# Side-chain swaps in a minibinder against a Marinobacterium anti-sigma regulatory factor

A glutamate stood out at the binding site, projecting from a target helix to accept hydrogen bonds from the start of the binder's second helix. The target was the anti-sigma regulatory factor (Ser/Thr protein kinase) from Marinobacterium, and the binder was a three-helix minibinder of 64 residues. All structures and changes in binding were computed, and none was measured.

Target sequence: MSDLSLSRGAERSLQIANRHSEIPRMSLWLEQALSDMGVPSAVRFKFDLSANEAVTNIIDYAFSDERGHQIDLQLTLAGGELSLEIIDDGRAFNPLEFEAEPIPVRLEDATPGGLGVKLIRHYMDRCDYRRKDDVNHLVLVCGL

Starting binder: MSDEEIDKFIEDFAEFLNRSGLMSGTFLRLYREFKANKGDKEKRERLKKKLLKAIRAIKEVLFN

The two are predicted to dock like this:
């Protein structure tokens, strides 16, 4: 399995709105795309969990207005390495440096704490954030 | 475990995460969907499976 077609890999993309209701759609897309790429189920789970945590933080904290925004997802498998680039046009916000809000008293008032970042860093081999031309780029990487 | 025991476990774990400041965005979203879909047995079962997988992943980070 060393021909050039494998070294070029596969690519898939999805655009979602900046709403929590879009996260299940992302997860379904990820499951199908990763399955089509032959990614083992354990790796598919790691990626879905990490993408969910990252996108949740982006939706919650990267946008300060009520306007509709889009989040672009680019999935690539190349050289035995799986990467997901998550792109948003929100304010400069690194979801890997999220700091938790005060702990709410009631569960119905709960918000995400700092656990999401720990999950991402635990399950991904590499995580990179950059801001370029007023666009946030987050890359999550896991080897097969 | 019975369905009632699993439901109670999920509730207790949600409360634990909330009180500890350790709430995961993934867990919280799934938990809220689970609570909102009381009448859809098939969807609740799928959400329970996802919640239990999320709980296992969270425990690995907390205790590993």
């Amino acid at each position: 399995m060393s021909d050039l077609s494998l070294s070029r890999g596969a690519e898939r993309s999805l655009q979602i709105a900046n709403r929590h209701s879009e996260i299940p759609r992302m997860s379904l897309w990820l499951e199908q795309a990763l399955s089509d790429m032959g990614v083992p189920s354990a790796v598919r789970f790691k990626f879905d969990l990490s993408a969910n945590e990252a996108v949740t933080n982006i939706i919650d904290y990267a946008f300060s207005d009520e306007r509709g925004h889009q989040i672009d997802l680019q999935l690539t498998l190349a050289g035995g390495e799986l990467s997901l680039e998550i792109i948003d046009d929100g304010r400069a916000f690194n979801p890997l440096e999220f700091e938790a809000e005060p702990i709410p008293v009631r569960l119905e008032d709960a918000t995400p704490g700092g656990l999401g970042v720990k999950l991402i860093r635990h399950y991904m081999d590499r995580c990179d954030y950059r801001r370029k031309d007023d666009v946030n780029h987050l890359v999550l990487v896991c080897g097969l | 475990m019975s369905d009632e025991e699993i439901d109670k476990f999920i509730e207790d774990f949600a409360e634990f995460l909330n009180r500890s400041g350790l709430m995961s965005g993934t867990f919280l979203r799934l938990y809220r969907e689970f609570k909102a879909n009381k009448g859809d047995k098939e969807k609740r079962e799928r959400l329970k499976k996802k919640l239990l997988k999320a709980i296992r992943a969270i425990k690995e980070v907390l205790f590993n």

That glutamate, Glu53, engaged the binder's Ser24, Gly25 and Thr26. Binder helices 1 and 2 and their connecting loop met the target's Leu107 to Leu115 stretch, while helix 3 lay against its Phe45, Leu115, Leu119, His122 and Tyr123. Each variant was made from and compared with the reference, meaning the best design up to that point.

## 1. N18V

Computed binding went up with N18V, in helix 1. Asn18 had rested against the target's Leu107, and valine kept that contact while also reaching Pro104. A small hydrocarbon side chain probably suited these nonpolar neighbours better than an amide did. This variant became the reference.

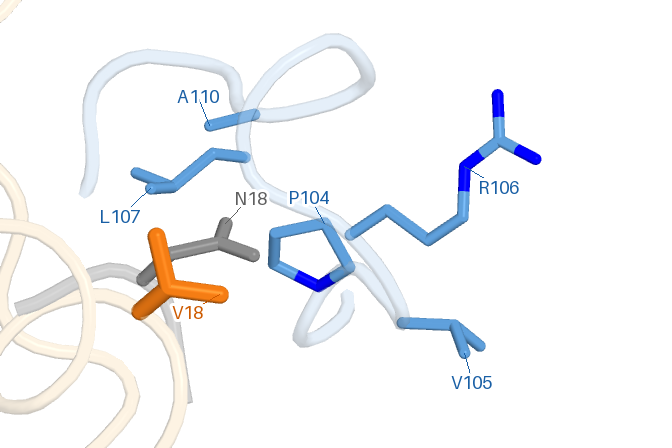
N18V, with the old side chain in gray, the new one in orange and target residues, including Pro104 and Leu107, in blue. Here and below, any dashes link polar atoms that lie close in one sampled model; a bond that most other predictions lack is treated as absent in the text.

## 2. K53F

The K53F variant was a poorer predicted binder. Both lysine and phenylalanine lay against the target's Phe45 from helix 3, but after the swap the binder's Ala57 lost its contact with Phe45 and its backbone hydrogen bond to the target's Tyr123. The rigid ring may have nudged the helix away, so Lys53 stayed.

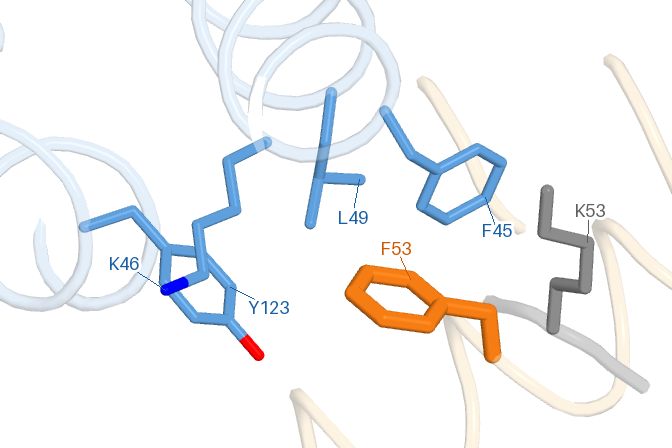
K53F beside the target's Phe45, Lys46, Leu49 and Tyr123.

## 3. K50Q

Predicted affinity was essentially unchanged by K50Q. Neither side chain at this helix 3 position made a lasting contact with the target, which probably explains why removing the charge mattered so little. The swap was not carried forward.

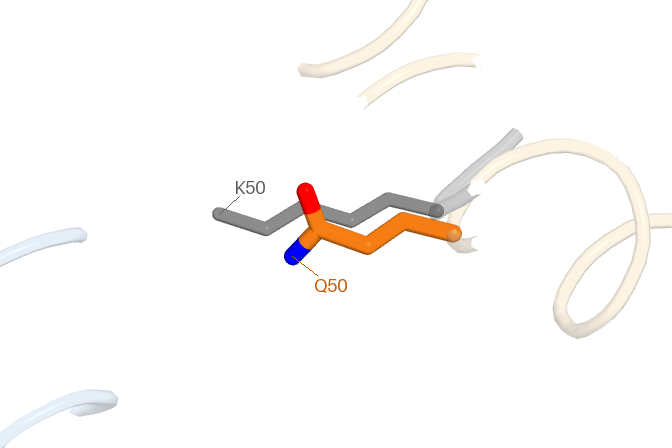
K50Q, with no target residue near enough to be drawn.

## 4. G25A

With G25A, at the start of helix 2, the design outperformed the reference in silico. Gly25 had offered only a backbone hydrogen bond to the target's Glu53. Alanine preserved it and also nestled against Glu53, Thr56 and Pro112, while the binder's Leu22 gained contact with the target's Gly114. The methyl group plausibly filled a small gap, and alanine also favors a helix more than glycine does. The reference now carried N18V/G25A.

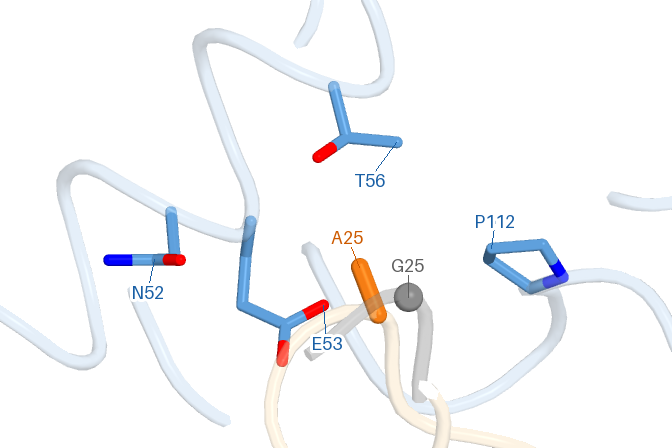
G25A among the target's Asn52, Glu53, Thr56 and Pro112.

## 5. E60V

Predicted affinity rose sharply with E60V, in helix 3. Glu60 had leaned on the target's His122 and hydrogen-bonded to Tyr123, whereas valine kept only the His122 contact. The contacts alone did not explain the gain. One possibility is that stripping water from the carboxylate cost more than its hydrogen bond repaid. N18V/G25A/E60V became the reference.

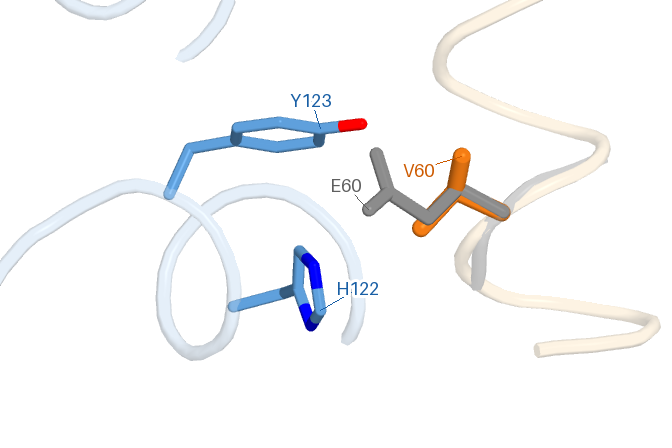
E60V next to the target's His122 and Tyr123.

## 6. V18F

V18F made the design less likely to bind, by the model. In the reference, Val18 steadily touched only the target's Leu107, while phenylalanine spread across Ile103 to Leu107 and Ala110. Meanwhile the binder's Leu22 came off the target's Leu115. The ring may have won its wider footprint by disturbing the neighbouring fit, and valine was retained.

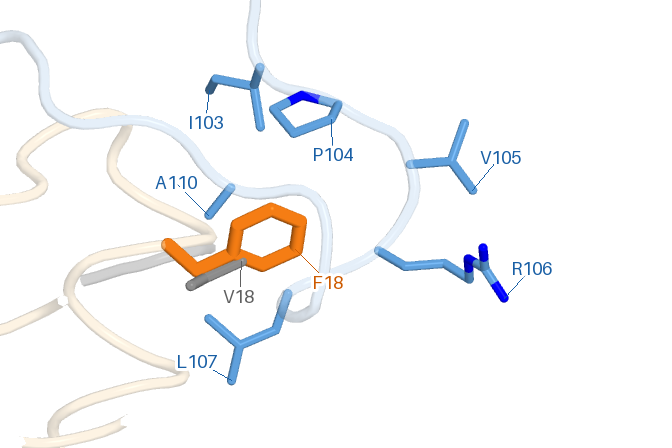
V18F with the target's Ile103 to Leu107 and Ala110.

## 7. Y31A

Computed binding went down steeply when Y31A shortened this helix 2 side chain. Alanine still touched the target's Leu107, as tyrosine had, and new contacts appeared elsewhere, including a salt bridge from the binder's Lys35 to the target's Glu108. However, the binder's Met23 lost the target's Thr111. A methyl group presumably could not cover Leu107 as an aromatic ring did. The reference kept Tyr31.

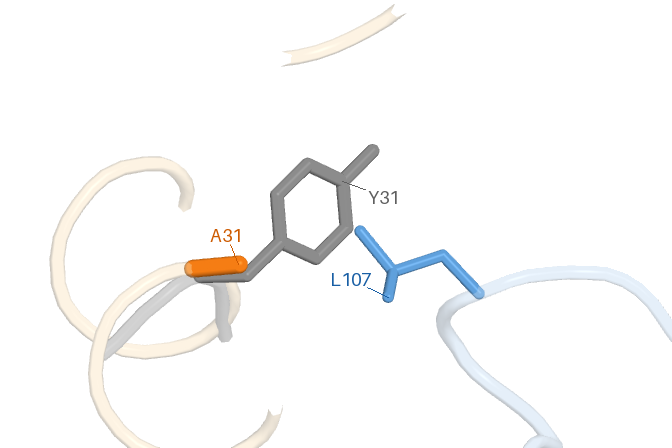
Y31A beside the target's Leu107.

## 8. M23L

M23L, in the loop between helices 1 and 2, gave a far poorer predicted binder. Met23 had lain against the target's Thr111 and Pro112 and shared a backbone hydrogen bond with Gly113. Leucine lost all of this and only grazed Leu115 and Gly116, and the binder's Ala14 and Leu22 lost contacts too. Although similarly hydrophobic, a branched chain apparently could not fit where the flexible methionine had. The swap was dropped.

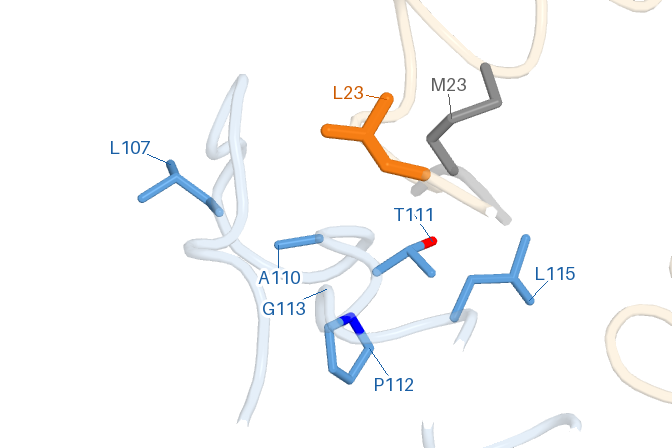
M23L with the target's Leu107, Ala110 to Gly113, and Leu115.

## 9. L17I

The L17I variant underperformed by a wide margin in silico and was set aside. Either isomer only brushed the target's Leu115 from helix 1, but the binder's Ala14, Leu22 and Met23 parted from the target's Leu107, Gly114 and Thr111, respectively. This suggests an indirect role for Leu17, supporting the helix and loop in a way that isoleucine, branched next to the backbone, could not.

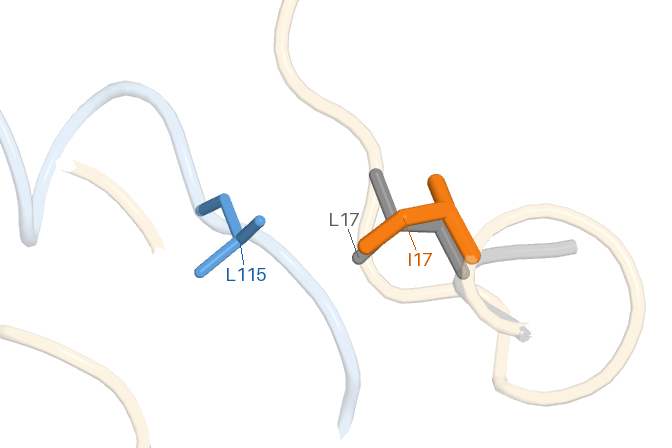
L17I near the target's Leu115.

## 10. M23Q

Predicted affinity fell sharply with M23Q. Glutamine kept methionine's contact with the target's Pro112 and the backbone hydrogen bond to Gly113, but lost Thr111, and the binder's Leu22 slipped off the target's Gly114. An unbranched chain of similar length thus seemed insufficient when it ended in a polar amide. Met23 remained.

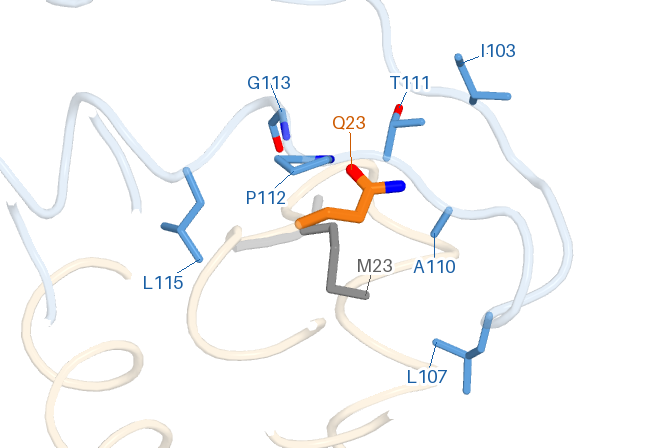
M23Q among target residues including Thr111, Pro112 and Gly113.

## 11. V18Q

Computed binding went down with V18Q. Glutamine met the target's Leu107 just as valine had, so the contacts offered no explanation. A longer, polar side chain was probably a poorer partner for leucine, in line with valine's earlier advantage over asparagine. The reference was unchanged.

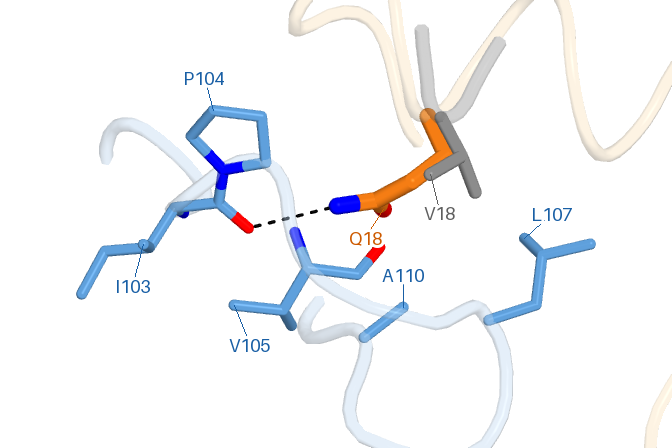
V18Q near the target's Ile103, Pro104, Val105, Leu107 and Ala110.

## 12. M23H

By the model, M23H left the design much less likely to bind. Histidine gave up methionine's contacts with the target's Thr111 to Gly113 and instead made backbone hydrogen bonds with Leu115 and Gly116. The binder's Ala14, Leu22 and Leu28 also lost contacts. The polar ring appeared to shift the loop into a less favorable position, and the swap was discarded.

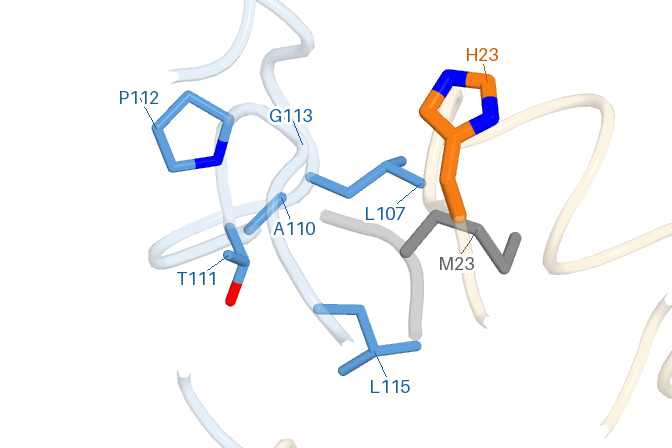
M23H alongside target residues including Thr111, Pro112, Gly113 and Leu115.

## 13. A54V

A54V performed about as well as the reference in silico. Ala54, in helix 3, had scarcely reached the target's Phe45, and valine made fuller contact with it. Any benefit may have been offset by valine's weaker preference for helices. Alanine stayed in place.

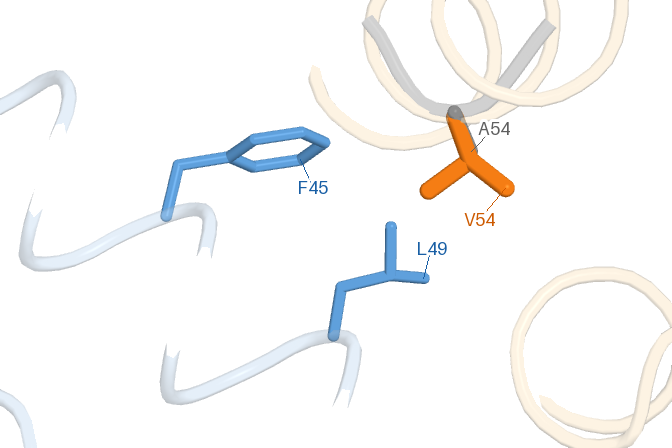
A54V beside the target's Phe45 and Leu49.

## 14. G21N

The loop swap G21N produced a poorer predicted binder. Gly21 had only skimmed the target's Pro102 and Gly113. Asparagine met Ile103 and formed a backbone hydrogen bond with Gly114, but the binder's Leu22 lost its own contact with Gly114. Glycine may have allowed a loop shape worth more than the added contacts, and it was kept.

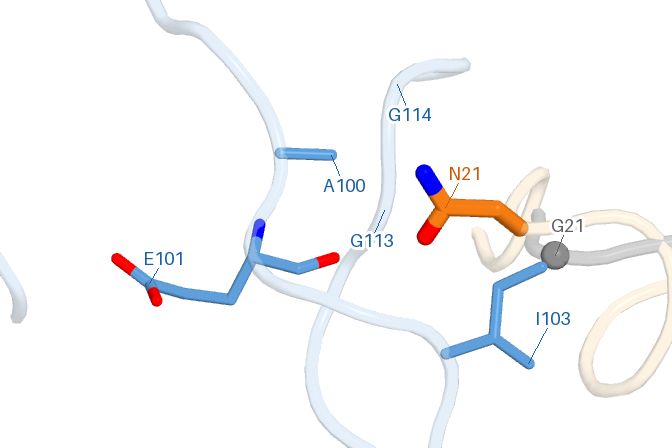
G21N with the target's Ala100, Glu101, Ile103, Gly113 and Gly114.

## 15. V18L

Predicted affinity fell with V18L. Leucine retained valine's contact with the target's Leu107 and added Arg106, so no lost contact accounted for the result. Taken with phenylalanine, glutamine and asparagine, it suggested that this position favored a side chain both compact and nonpolar. Val18 stayed in the reference.

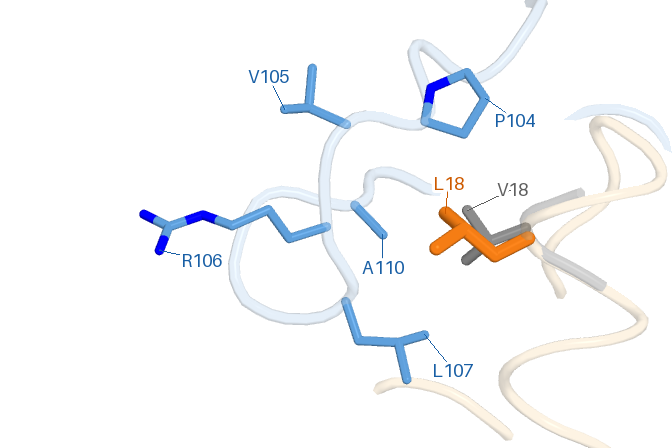
V18L next to the target's Pro104 to Leu107 and Ala110.

## 16. M23G

M23G sent computed binding far down and was not adopted. Without a side chain, the position lost its hold on the target's Thr111 and Pro112 and its backbone hydrogen bond to Gly113, leaving only glancing contacts. The binder's Leu22 also left the target's Gly114. Methionine's side chain probably helped hold the two backbones together.

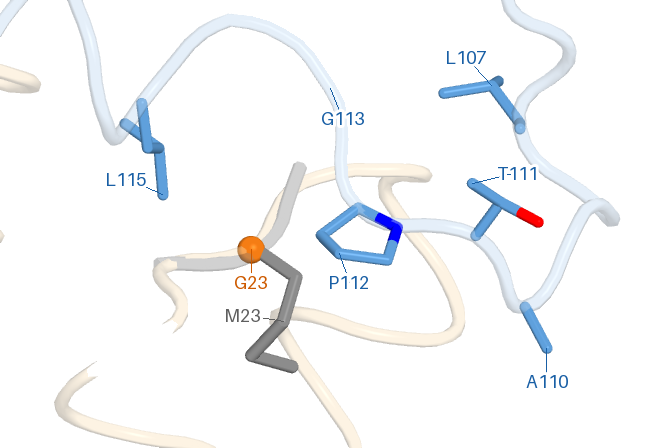
M23G facing target residues including Thr111, Pro112 and Gly113.

## 17. E15R

With E15R, the design was about as likely to bind as before, by the model. Glu15, in helix 1, had rested on the target's Leu107, which arginine only grazed. Tolerance of a charge reversal suggested that this contact was peripheral. The reference retained glutamate.

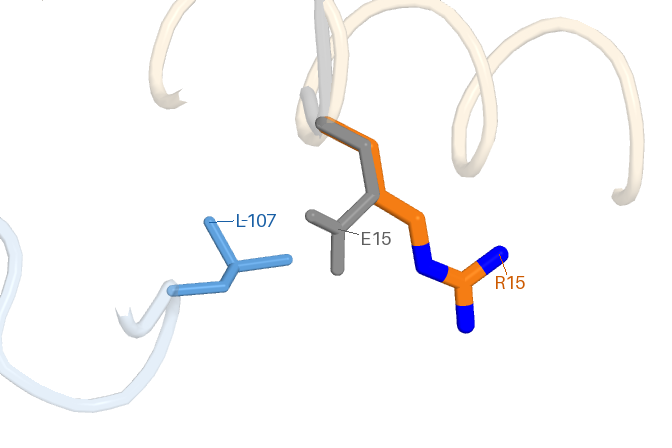
E15R near the target's Leu107.

## 18. L62Y

L62Y, near the end of helix 3, greatly underperformed in silico. Leu62 had sat against the target's Leu115, whereas tyrosine found no stable contact, and the binder's Ala57 lost its backbone hydrogen bond to the target's Tyr123. The larger, hydroxyl-bearing ring probably did not fit the space and unsettled the helix. Leucine was kept.

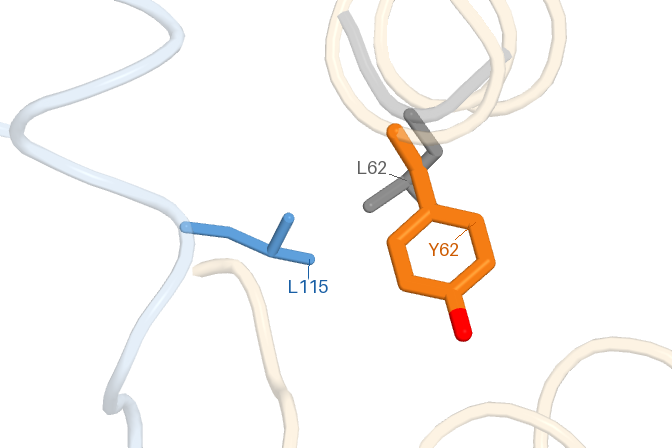
L62Y beside the target's Leu115.

## 19. L28V

Predicted affinity fell steeply with L28V, in helix 2. Leu28 had spanned the target's Ala110, Thr111 and Pro112, but valine reached only Pro112. The binder's Met23 also traded the target's Thr111 for Leu107, and its neighbour Leu22 lost the target's Gly114. Valine seemed too short to support this target loop, and the swap was rejected.

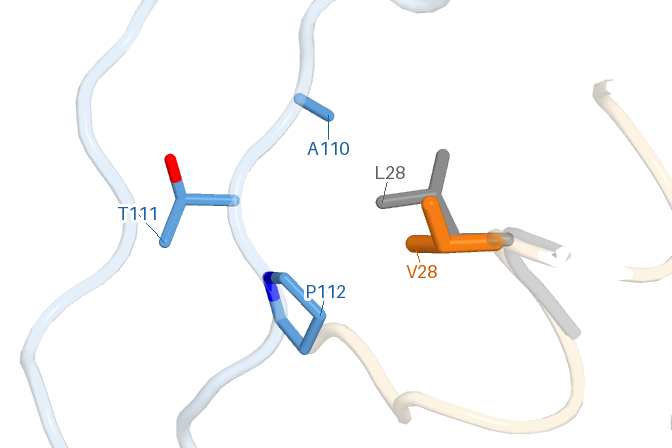
L28V against the target's Ala110, Thr111 and Pro112.

## The final design

The best design was N18V/G25A/E60V, a far better predicted binder than the starting one, with a confidently modelled interface.

Final sequence: MSDEEIDKFIEDFAEFLVRSGLMSATFLRLYREFKANKGDKEKRERLKKKLLKAIRAIKVVLFN

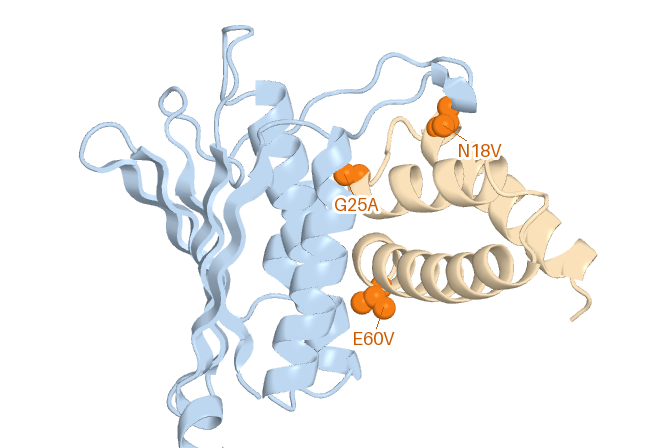
The whole final complex, with the target in pale blue, the binder in pale orange and the side chains that differ from the start as orange spheres.

## What this target wanted from a binder

The predictions favored a polar anchor flanked by closely fitted nonpolar side chains. The binder's Ser24, Ala25 and Thr26 hydrogen-bonded to the target's Glu53, with alanine preferred over glycine at 25. The binder's Arg29 bonded to the target's Ser27 and Asn52, and its Arg32 to the target backbone at Glu108 and Ala110, though neither arginine was varied.

Along the target's Leu107 to Leu115 stretch, the model preferred a compact valine at binder position 18, a flexible, nonpolar methionine at 23, leucine's reach at 28 and tyrosine's ring at 31, apparently supported by Leu17 and Gly21. On helix 3, Ala57, Ile58, Val61 and Leu62 formed a nonpolar face, and valine at 60 was strongly favored over glutamate beside the target's His122. Binder positions 15, 50 and 54 tolerated the swaps tried without benefit.

The predictions argued against replacing the binder's Met23, shortening Leu28 or Tyr31, enlarging Val18 or Gly21, moving the branch of Leu17, or placing aromatic rings at 53 or 62. Extra contacts alone were a poor guide, and the largest computed losses usually came with a loosened fit against the target's Thr111 to Leu115 loop.